# Shaping a nanobody against a Bradyrhizobium DNA-binding protein

The surface this nanobody covers is made of short helical stretches, the loop joining two of them, and the end of the target's chain, with hydrophobic side chains lying beside polar and charged ones. The target is a DNA-binding protein from an unclassified Bradyrhizobium, possibly just one domain of it.

Target sequence: MRKPLKRKIVLAEIPDGRRCYTPEQCAEMLGVAMSTLWLILKSGTLKSFKAGRSRRITADAFHTYQDRGAS

Starting nanobody: QVQLQESGGGLVQPGGSLRLSCAASGSSYRIILMGWYRQAPGKQREQVATIIDDAIPHYADSVKGRFTISRDNAKNTVYLQMNSLKPEDTAVYYCNAKYVRRGLPGKSSWGQGTQVTVSS

The predicted pose of the binder on its target:
């Protein structure tokens, strides 16, 4: 089992808008539990894609989700 | 910031019903999750029910089948329909919202709480 990340993720500045986030990073930035994030992803309101075995969220998709009325 | 106003608490007999409301106000934020928590005397605050955007609700096991959470996105208001109330449901009920804005970390706000008392 992957060990939990240290106690909090420092929300470091992420370079340029072509970057992708992991689901864990999105949960941290939104301030929600991972279980909540997975429900958000399952609903389709936060767009995501698979890169190999990893699920990723583009910065553009994440910022669109954060915008008022994006759902 | 998002501000929350609860209403609908009160005294009710066992087997009775109450409907709680929580209205959110505050511009510029998307509210991604709203929910109800409760704290009984001598106990820790516990989650009762949450709803993400207008998606599938989630309930604590102790209230499944008796409580229904719903959200009116046009009014930014969440409701908790509480049926078949039991003395064990006696608590202060708090509304919570998690909300976001582009470029900022997610935030949350709590309401002041509304007392629900289930007693003969």
């Amino acid at each position: 089992m992957r060990k939990p990340l240290k106690r909090k993720i420092v929300l470091a500045e992420i370079p340029d808008g072509r970057r992708c986030y992991t689901p864990e990073q999105c949960a941290e930035m939104l301030g929600v539990a991972m279980s909540t994030l997975w429900l958000i992803l399952k609903s389709g309101t936060l767009k995501s894609f698979k890169a190999g075995r990893s699920r990723r969220i583009t910065a553009d998709a994440f910022h669109t989700y954060q915008d008022r009325g994006a759902s | 910031q998002v501000q929350l106003q609860e209403s609908g608490g009160g005294l009710v007999q066992p087997g009775g019903s109450l409907r709680l409301s929580c209205a959110a106000s505050g511009s510029s934020y998307r509210i991604i999750l709203m929910g109800w928590y409760r704290q009984a005397p001598g106990k820790q605050r516990e989650q009762v029910a949450t709803i993400i955007d207008d998606a599938i609700p989630h309930y604590a096991d102790s209230v499944k089948g008796r409580f229904t959470i719903s959200r009116d996105n046009a009014k930014n208001t969440v409701y908790l329909q509480m049926n078949s109330l039991k003395p064990e449901d006696t608590a202060v009920y708090y509304c919570n919202a998690k909300y976001v804005r582009r470029g900022l970390p997610g935030k949350s706000s709590w309401g002041q709480g509304t007392q629900v008392t289930v007693s003969s």

All the structures and binding effects here are computed, and none has been measured. Numbering runs sequentially along each chain, with no antibody scheme applied.

At the start, the binder's CDR1 loop rests on target L30, Y65 and R68. CDR2 covers target T36, L39 and I40 and hydrogen-bonds to Y65, while CDR3 reaches from target M29 and L30 to H63, Q66 and D67. Every substitution is made in the binder, and each design is compared with its parent, the best sequence up to that point.

## The target's last helix

The first design, R30->H in CDR1, sends computed binding up. Like the arginine, the histidine hydrogen-bonds to the backbone of target Y65 and lies against Y65 and R68. Binder D53 also gains a salt bridge to R68. A mostly neutral ring is plausibly a better neighbor for that target arginine than another positive charge. This design becomes the parent.

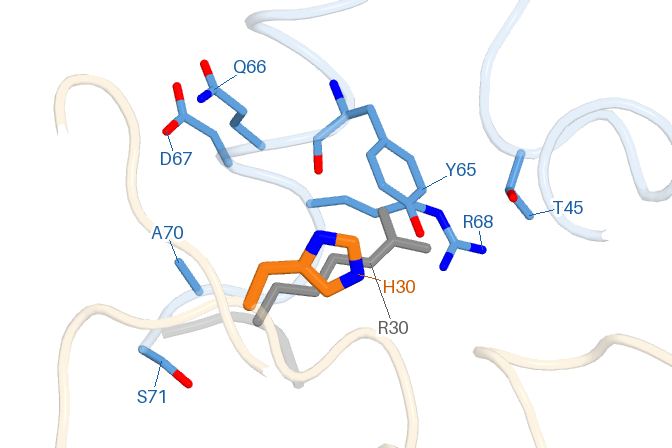
R30->H near target Y65 and R68, with the old side chain in gray, the new one in orange and target residues in blue. Each close-up shows one of several predicted models, with close polar atoms joined by dashes; the text goes by what most predictions agree on, which may be fewer bonds.

With V100->T in CDR3, the modelled interaction gets stronger. Threonine has nearly the shape of valine and keeps its contact with target L30 and Q66, but its hydroxyl adds a hydrogen bond to Q66. Further along the loop, the backbones of binder R101 and L104 now bond to Q66, and that of R102 to D67. Threonine seems to suit this border between a leucine and a polar amide, and it is carried forward.

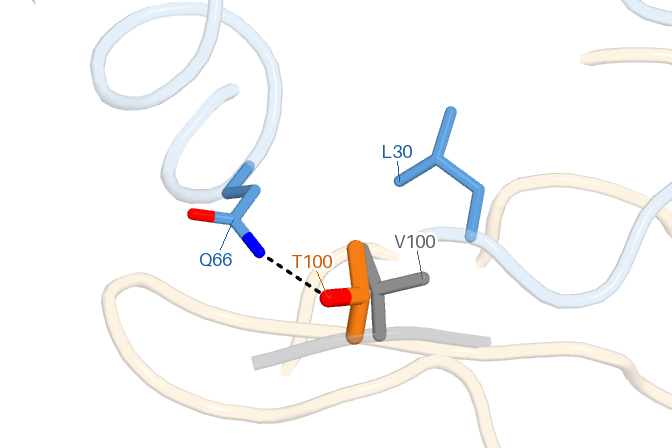
V100->T with target L30 and Q66.

## The edges of CDR1 and CDR2

L33->H makes a poorer predicted binder. The leucine only grazes target T36, and the histidine grazes V32 and T36, while binder K98 gains a hydrogen bond to the backbone of target G31. These contacts do not explain the decline, though a polar ring may sit less comfortably here than an aliphatic side chain. The parent keeps leucine.

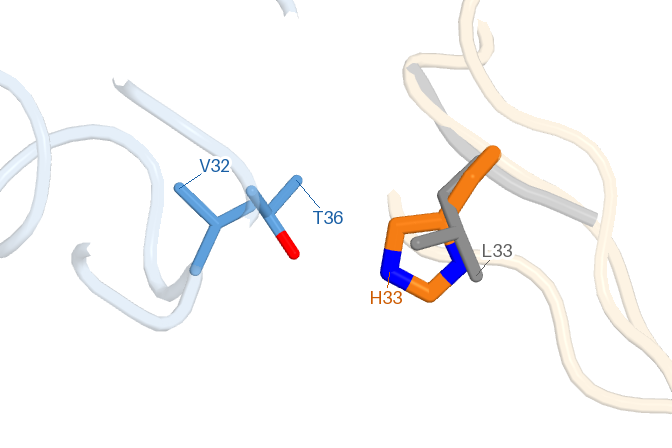
L33->H beside target V32 and T36.

H58->D in CDR2 leaves computed binding about where it was. Neither side chain makes lasting contact with the target, so the new negative charge has no evident partner. Histidine stays.

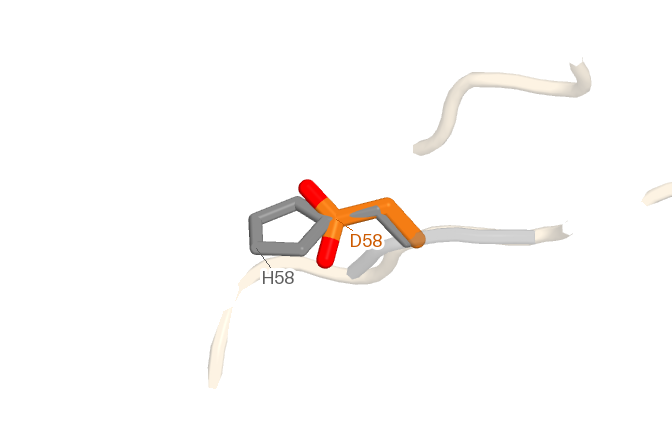
H58->D, with no target residue close enough to be drawn.

## Around target L30 and Y65

The combination H30->W/I32->R/G103->H is a far poorer predicted binder. In the parent, binder H30 bonds to the backbone of target Y65, binder I32 nestles against target L30, V32 and Y65, and binder G103 brushes Q66. The new design has no reliable bound arrangement, so its contacts cannot be read. Putting a charge into the hydrophobic site of I32 is one suspect, but the bulky tryptophan or the lost glycine could also be responsible. All three are dropped.

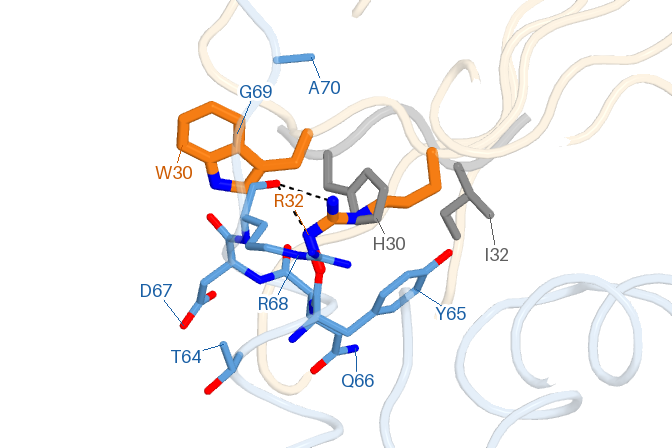
I32->R and H30->W near the target stretch from T64 to A70.

G106->Y in CDR3 weakens the modelled interaction sharply. The glycine makes a backbone-to-backbone hydrogen bond with target M29. Tyrosine lies against target L30 and G31, but that bond is gone. Having no side chain probably lets glycine bring the two main chains close together, and the parent keeps it.

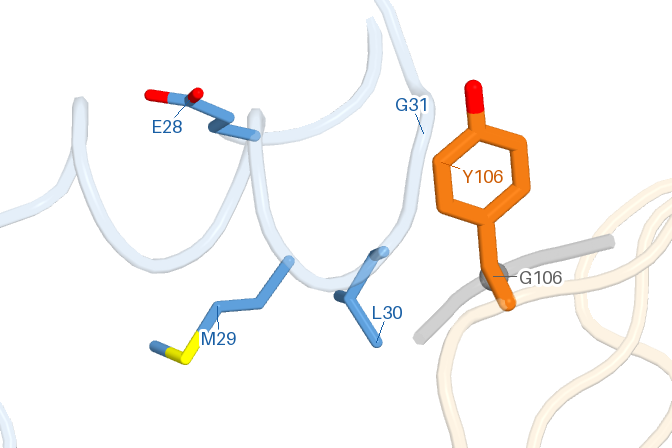
G106->Y beside target E28, M29, L30 and G31.

## The rim, from target E28 to S71

Computed binding rises with L33->V/L104->E/P105->R. The valine lightly touches target V32 and T36, where leucine reached only T36. Binder E104 keeps the backbone hydrogen bond to target Q66 that leucine made. Proline at 105 skimmed target M29, and arginine skims both M29 and E28, where opposite charges might attract even without a salt bridge. Binder S27 also gains a backbone bond with target S71. The contacts change only modestly and no single substitution can be credited, but all three pass into the new parent.

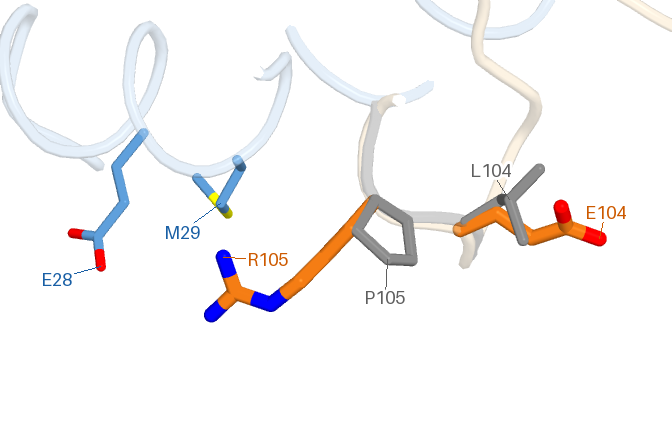
L104->E and P105->R with target E28 and M29.

S28->G in CDR1 makes no real difference to predicted binding. Serine and glycine both just brush A70 and S71 at the target's tail. The backbone bonds from binder S27 to target S71 and from binder R102 to target D67 disappear at no apparent cost, suggesting that neither is essential. Serine is retained.

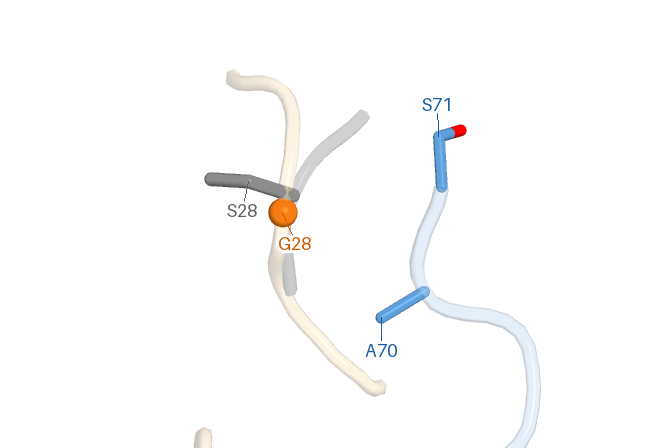
S28->G next to target A70 and S71.

## CDR2 and the helix bearing target L39

After I52->T, the modelled interaction is about as strong as before. Isoleucine covers target T36, L39 and I40, whereas the smaller, more polar threonine holds only L39. Other contacts shift: binder V33 settles on target T36, binder D54 meets S43, and binder H30 bonds to Y65 itself in place of its backbone. The backbone bonds of binder S27 and R102 are lost. The new contacts may offset the missing ones, and the parent is unchanged.

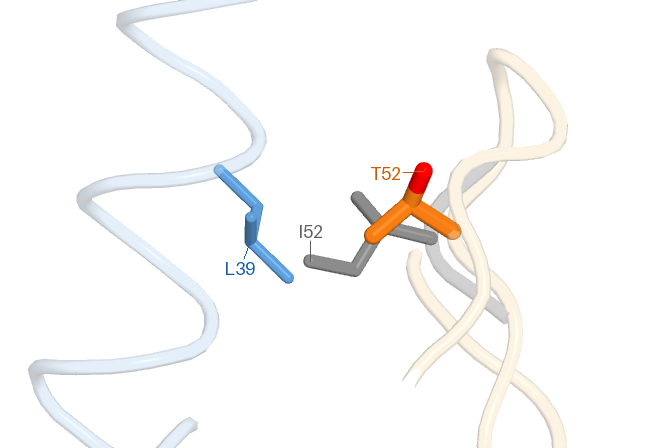
I52->T beside target L39, with the old binder laid onto the new pose.

Computed binding holds steady with I56->V. The isoleucine rests on target L39, and valine, one carbon shorter, no longer touches the target consistently. The bond between binder S27 and target S71 also goes. This outlying hydrophobic contact appears to be worth little, and the substitution is not kept.

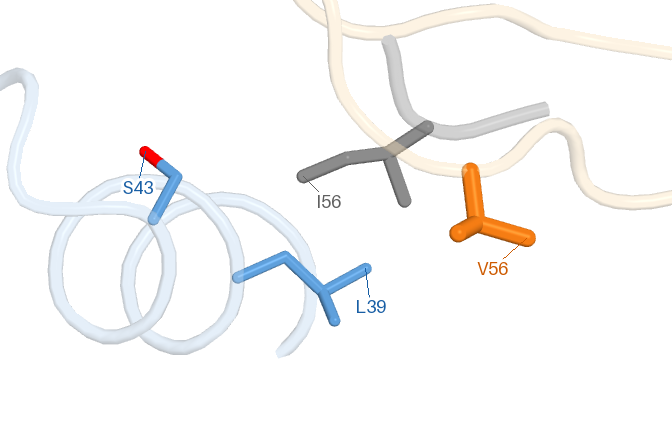
I56->V near target L39 and S43.

H30->F/A55->I/H58->L is neither a better nor a poorer predicted binder. Phenylalanine lies against target Y65, R68 and G69 but cannot make histidine's hydrogen bond. Binder positions 55 and 58, previously out of contact, now reach the target: isoleucine grazes S43 and T45, and leucine rests on L39. Binder D53 gains contact with target T45, while the backbone bonds of binder S27 and R102 lapse. The added hydrophobic contact may balance the lost polar bonds, though the effects cannot be separated. The parent stands.

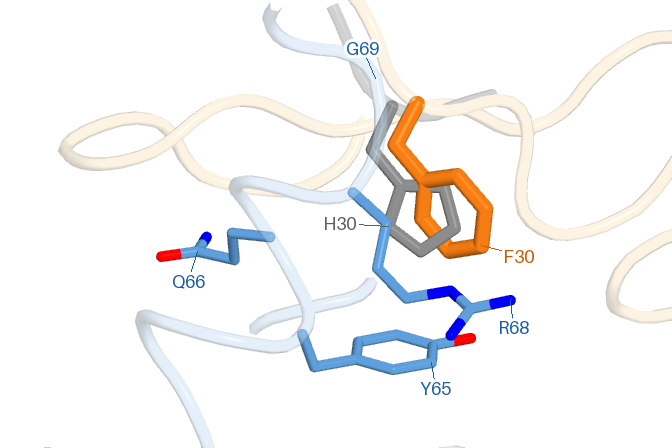
H30->F with target Y65, Q66, R68 and G69.

## CDR3 beside target M29

With G106->V, computed binding falls steeply. Valine touches target L30 but gives up glycine's backbone bond to M29. Binder T100 loses its own contact with L30, and binder S27 its bond to target S71. A small branched side chain thus has the same effect on the M29 bond as a large aromatic one, which suggests there is little room for either. Glycine stays.

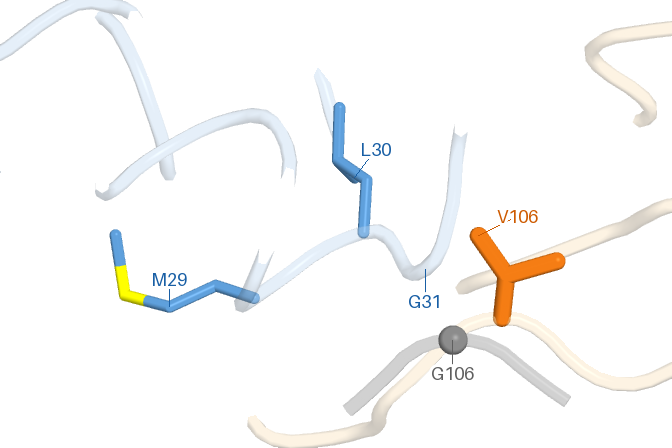
G106->V against target M29, L30 and G31.

## Along the outer interface

The modelled interaction gets weaker with S28->G/H30->N/I52->T. Glycine brushes only target A70, where serine also reached S71. Asparagine bonds to the backbones of target Y65 and R68 and still lies against R68, but lacks histidine's close contact with Y65. Threonine again holds only target L39, binder D54 meets S43, and binder S27 loses its backbone bond.

Since S28->G and I52->T are each neutral alone, suspicion falls on the loss of the ring at position 30, although the combination itself could be responsible. None of the three is adopted.

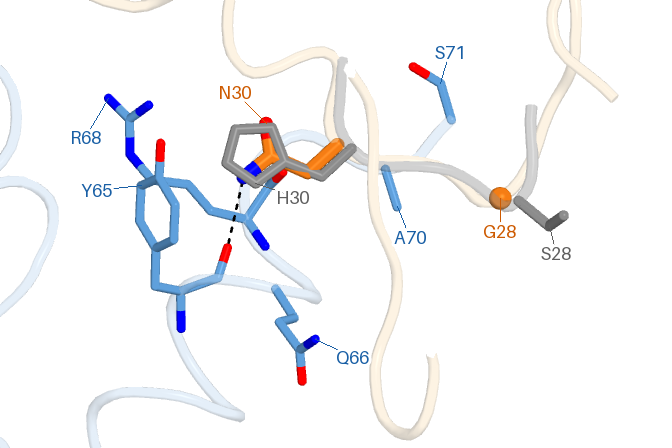
H30->N and S28->G near target Y65, R68, A70 and S71.

H58->D, now made in the current parent, has no appreciable effect on computed binding. As before, neither histidine nor aspartate engages the target, and the position is left alone.

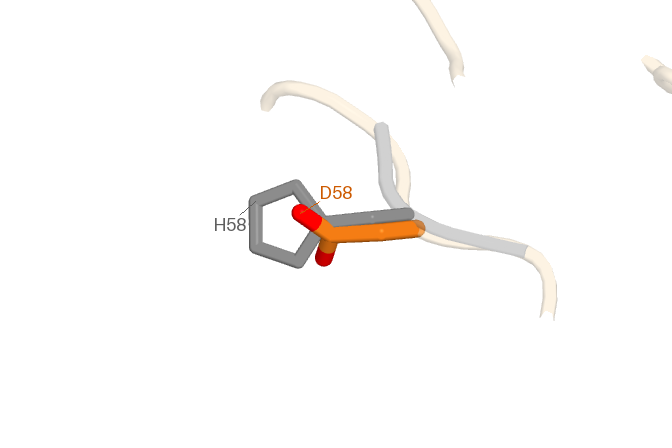
H58->D in the current parent, with no target residue near enough to draw.

## The target's last helix and tail

S27->Y yields an equivalent predicted binder. Both residues bond to target S71 through the backbone, an interaction that needs no particular side chain, and the tyrosine ring finds no contact of its own. The parent keeps serine.

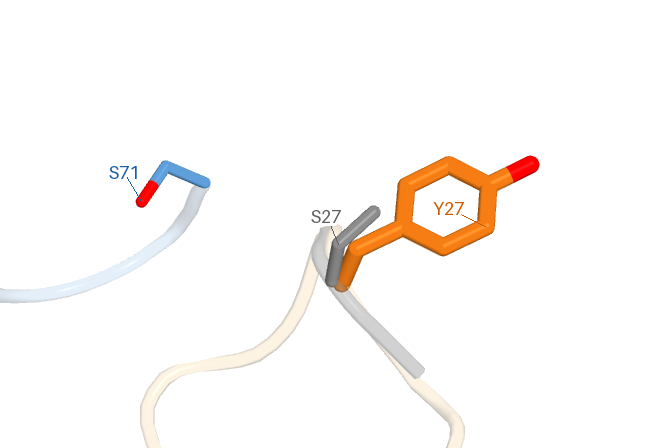
S27->Y beside target S71.

For R102->F, the modelled interaction is essentially unchanged. Arginine lies against target H63 and D67 and forms a salt bridge with D67. Phenylalanine keeps the H63 contact and the backbone bond to D67, but loses the salt bridge. Backbone bonds from binder S27 to target S71 and binder G103 to target Q66 also go. The charge pair seems dispensable, perhaps because a ring against H63 compensates. Arginine remains.

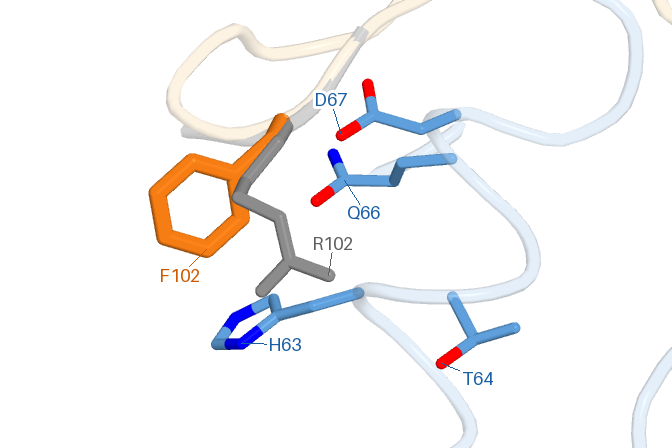
R102->F with target H63, T64, Q66 and D67.

Restoring the original residue with H30->R brings computed binding down. Arginine makes the same bond to the backbone of target Y65 and lies against Y65 and R68, but it places its positive charge close to that of R68. Binder R102 also loses its backbone bond to target D67. Histidine beats arginine in both directions of the swap, which supports charge repulsion as the reason, and it is kept.

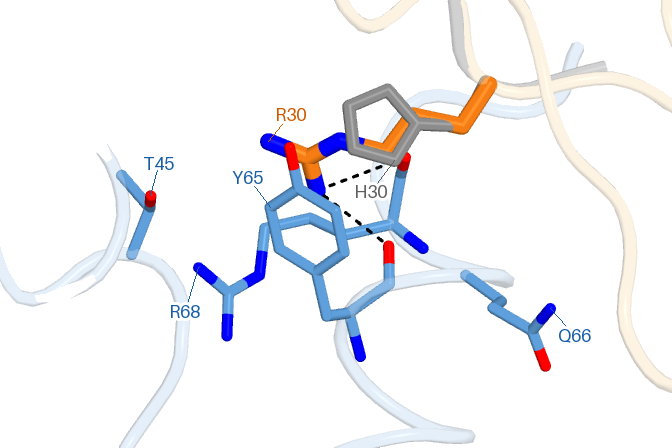
H30->R near target T45, Y65, Q66 and R68.

## What this surface asks of a binder

The best design carries R30->H/L33->V/V100->T/L104->E/P105->R. It is a far better predicted binder than the starting nanobody, and its interface is modelled with confidence.

Final nanobody: QVQLQESGGGLVQPGGSLRLSCAASGSSYHIIVMGWYRQAPGKQREQVATIIDDAIPHYADSVKGRFTISRDNAKNTVYLQMNSLKPEDTAVYYCNAKYTRRGERGKSSWGQGTQVTVSS

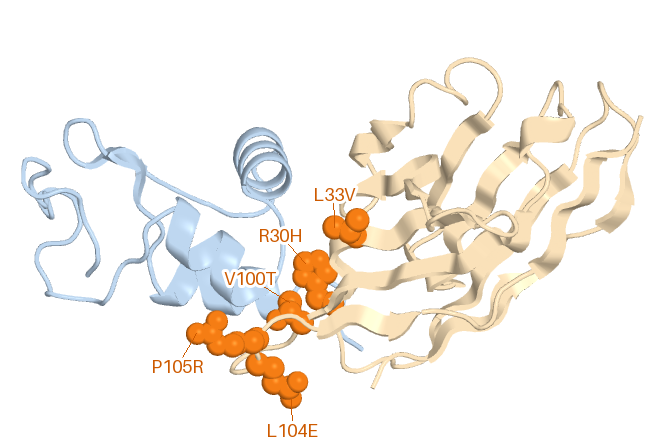
The final complex, with the target in pale blue, the binder in pale orange and side chains that differ from the start as orange spheres.

The predictions favor histidine at binder position 30, apparently as a mostly neutral ring that can lie against target Y65 and R68 while bonding to the backbone. They favor threonine at 100, which touches target L30 and bonds to Q66, with the following CDR3 backbone engaging Q66 and D67. At 106 they strongly favor glycine, which preserves the backbone bond to target M29.

Binder I32 supplies hydrophobic contact with target L30 and Y65, and binder D53 pairs with Y65 and R68, though neither is tested alone. Binder positions 27, 28, 52, 56, 58 and 102 tolerate the single substitutions tried, without predicted gain. The computed results argue against a positive charge at binder position 30, histidine at 33, and, most firmly, adding a side chain at 106.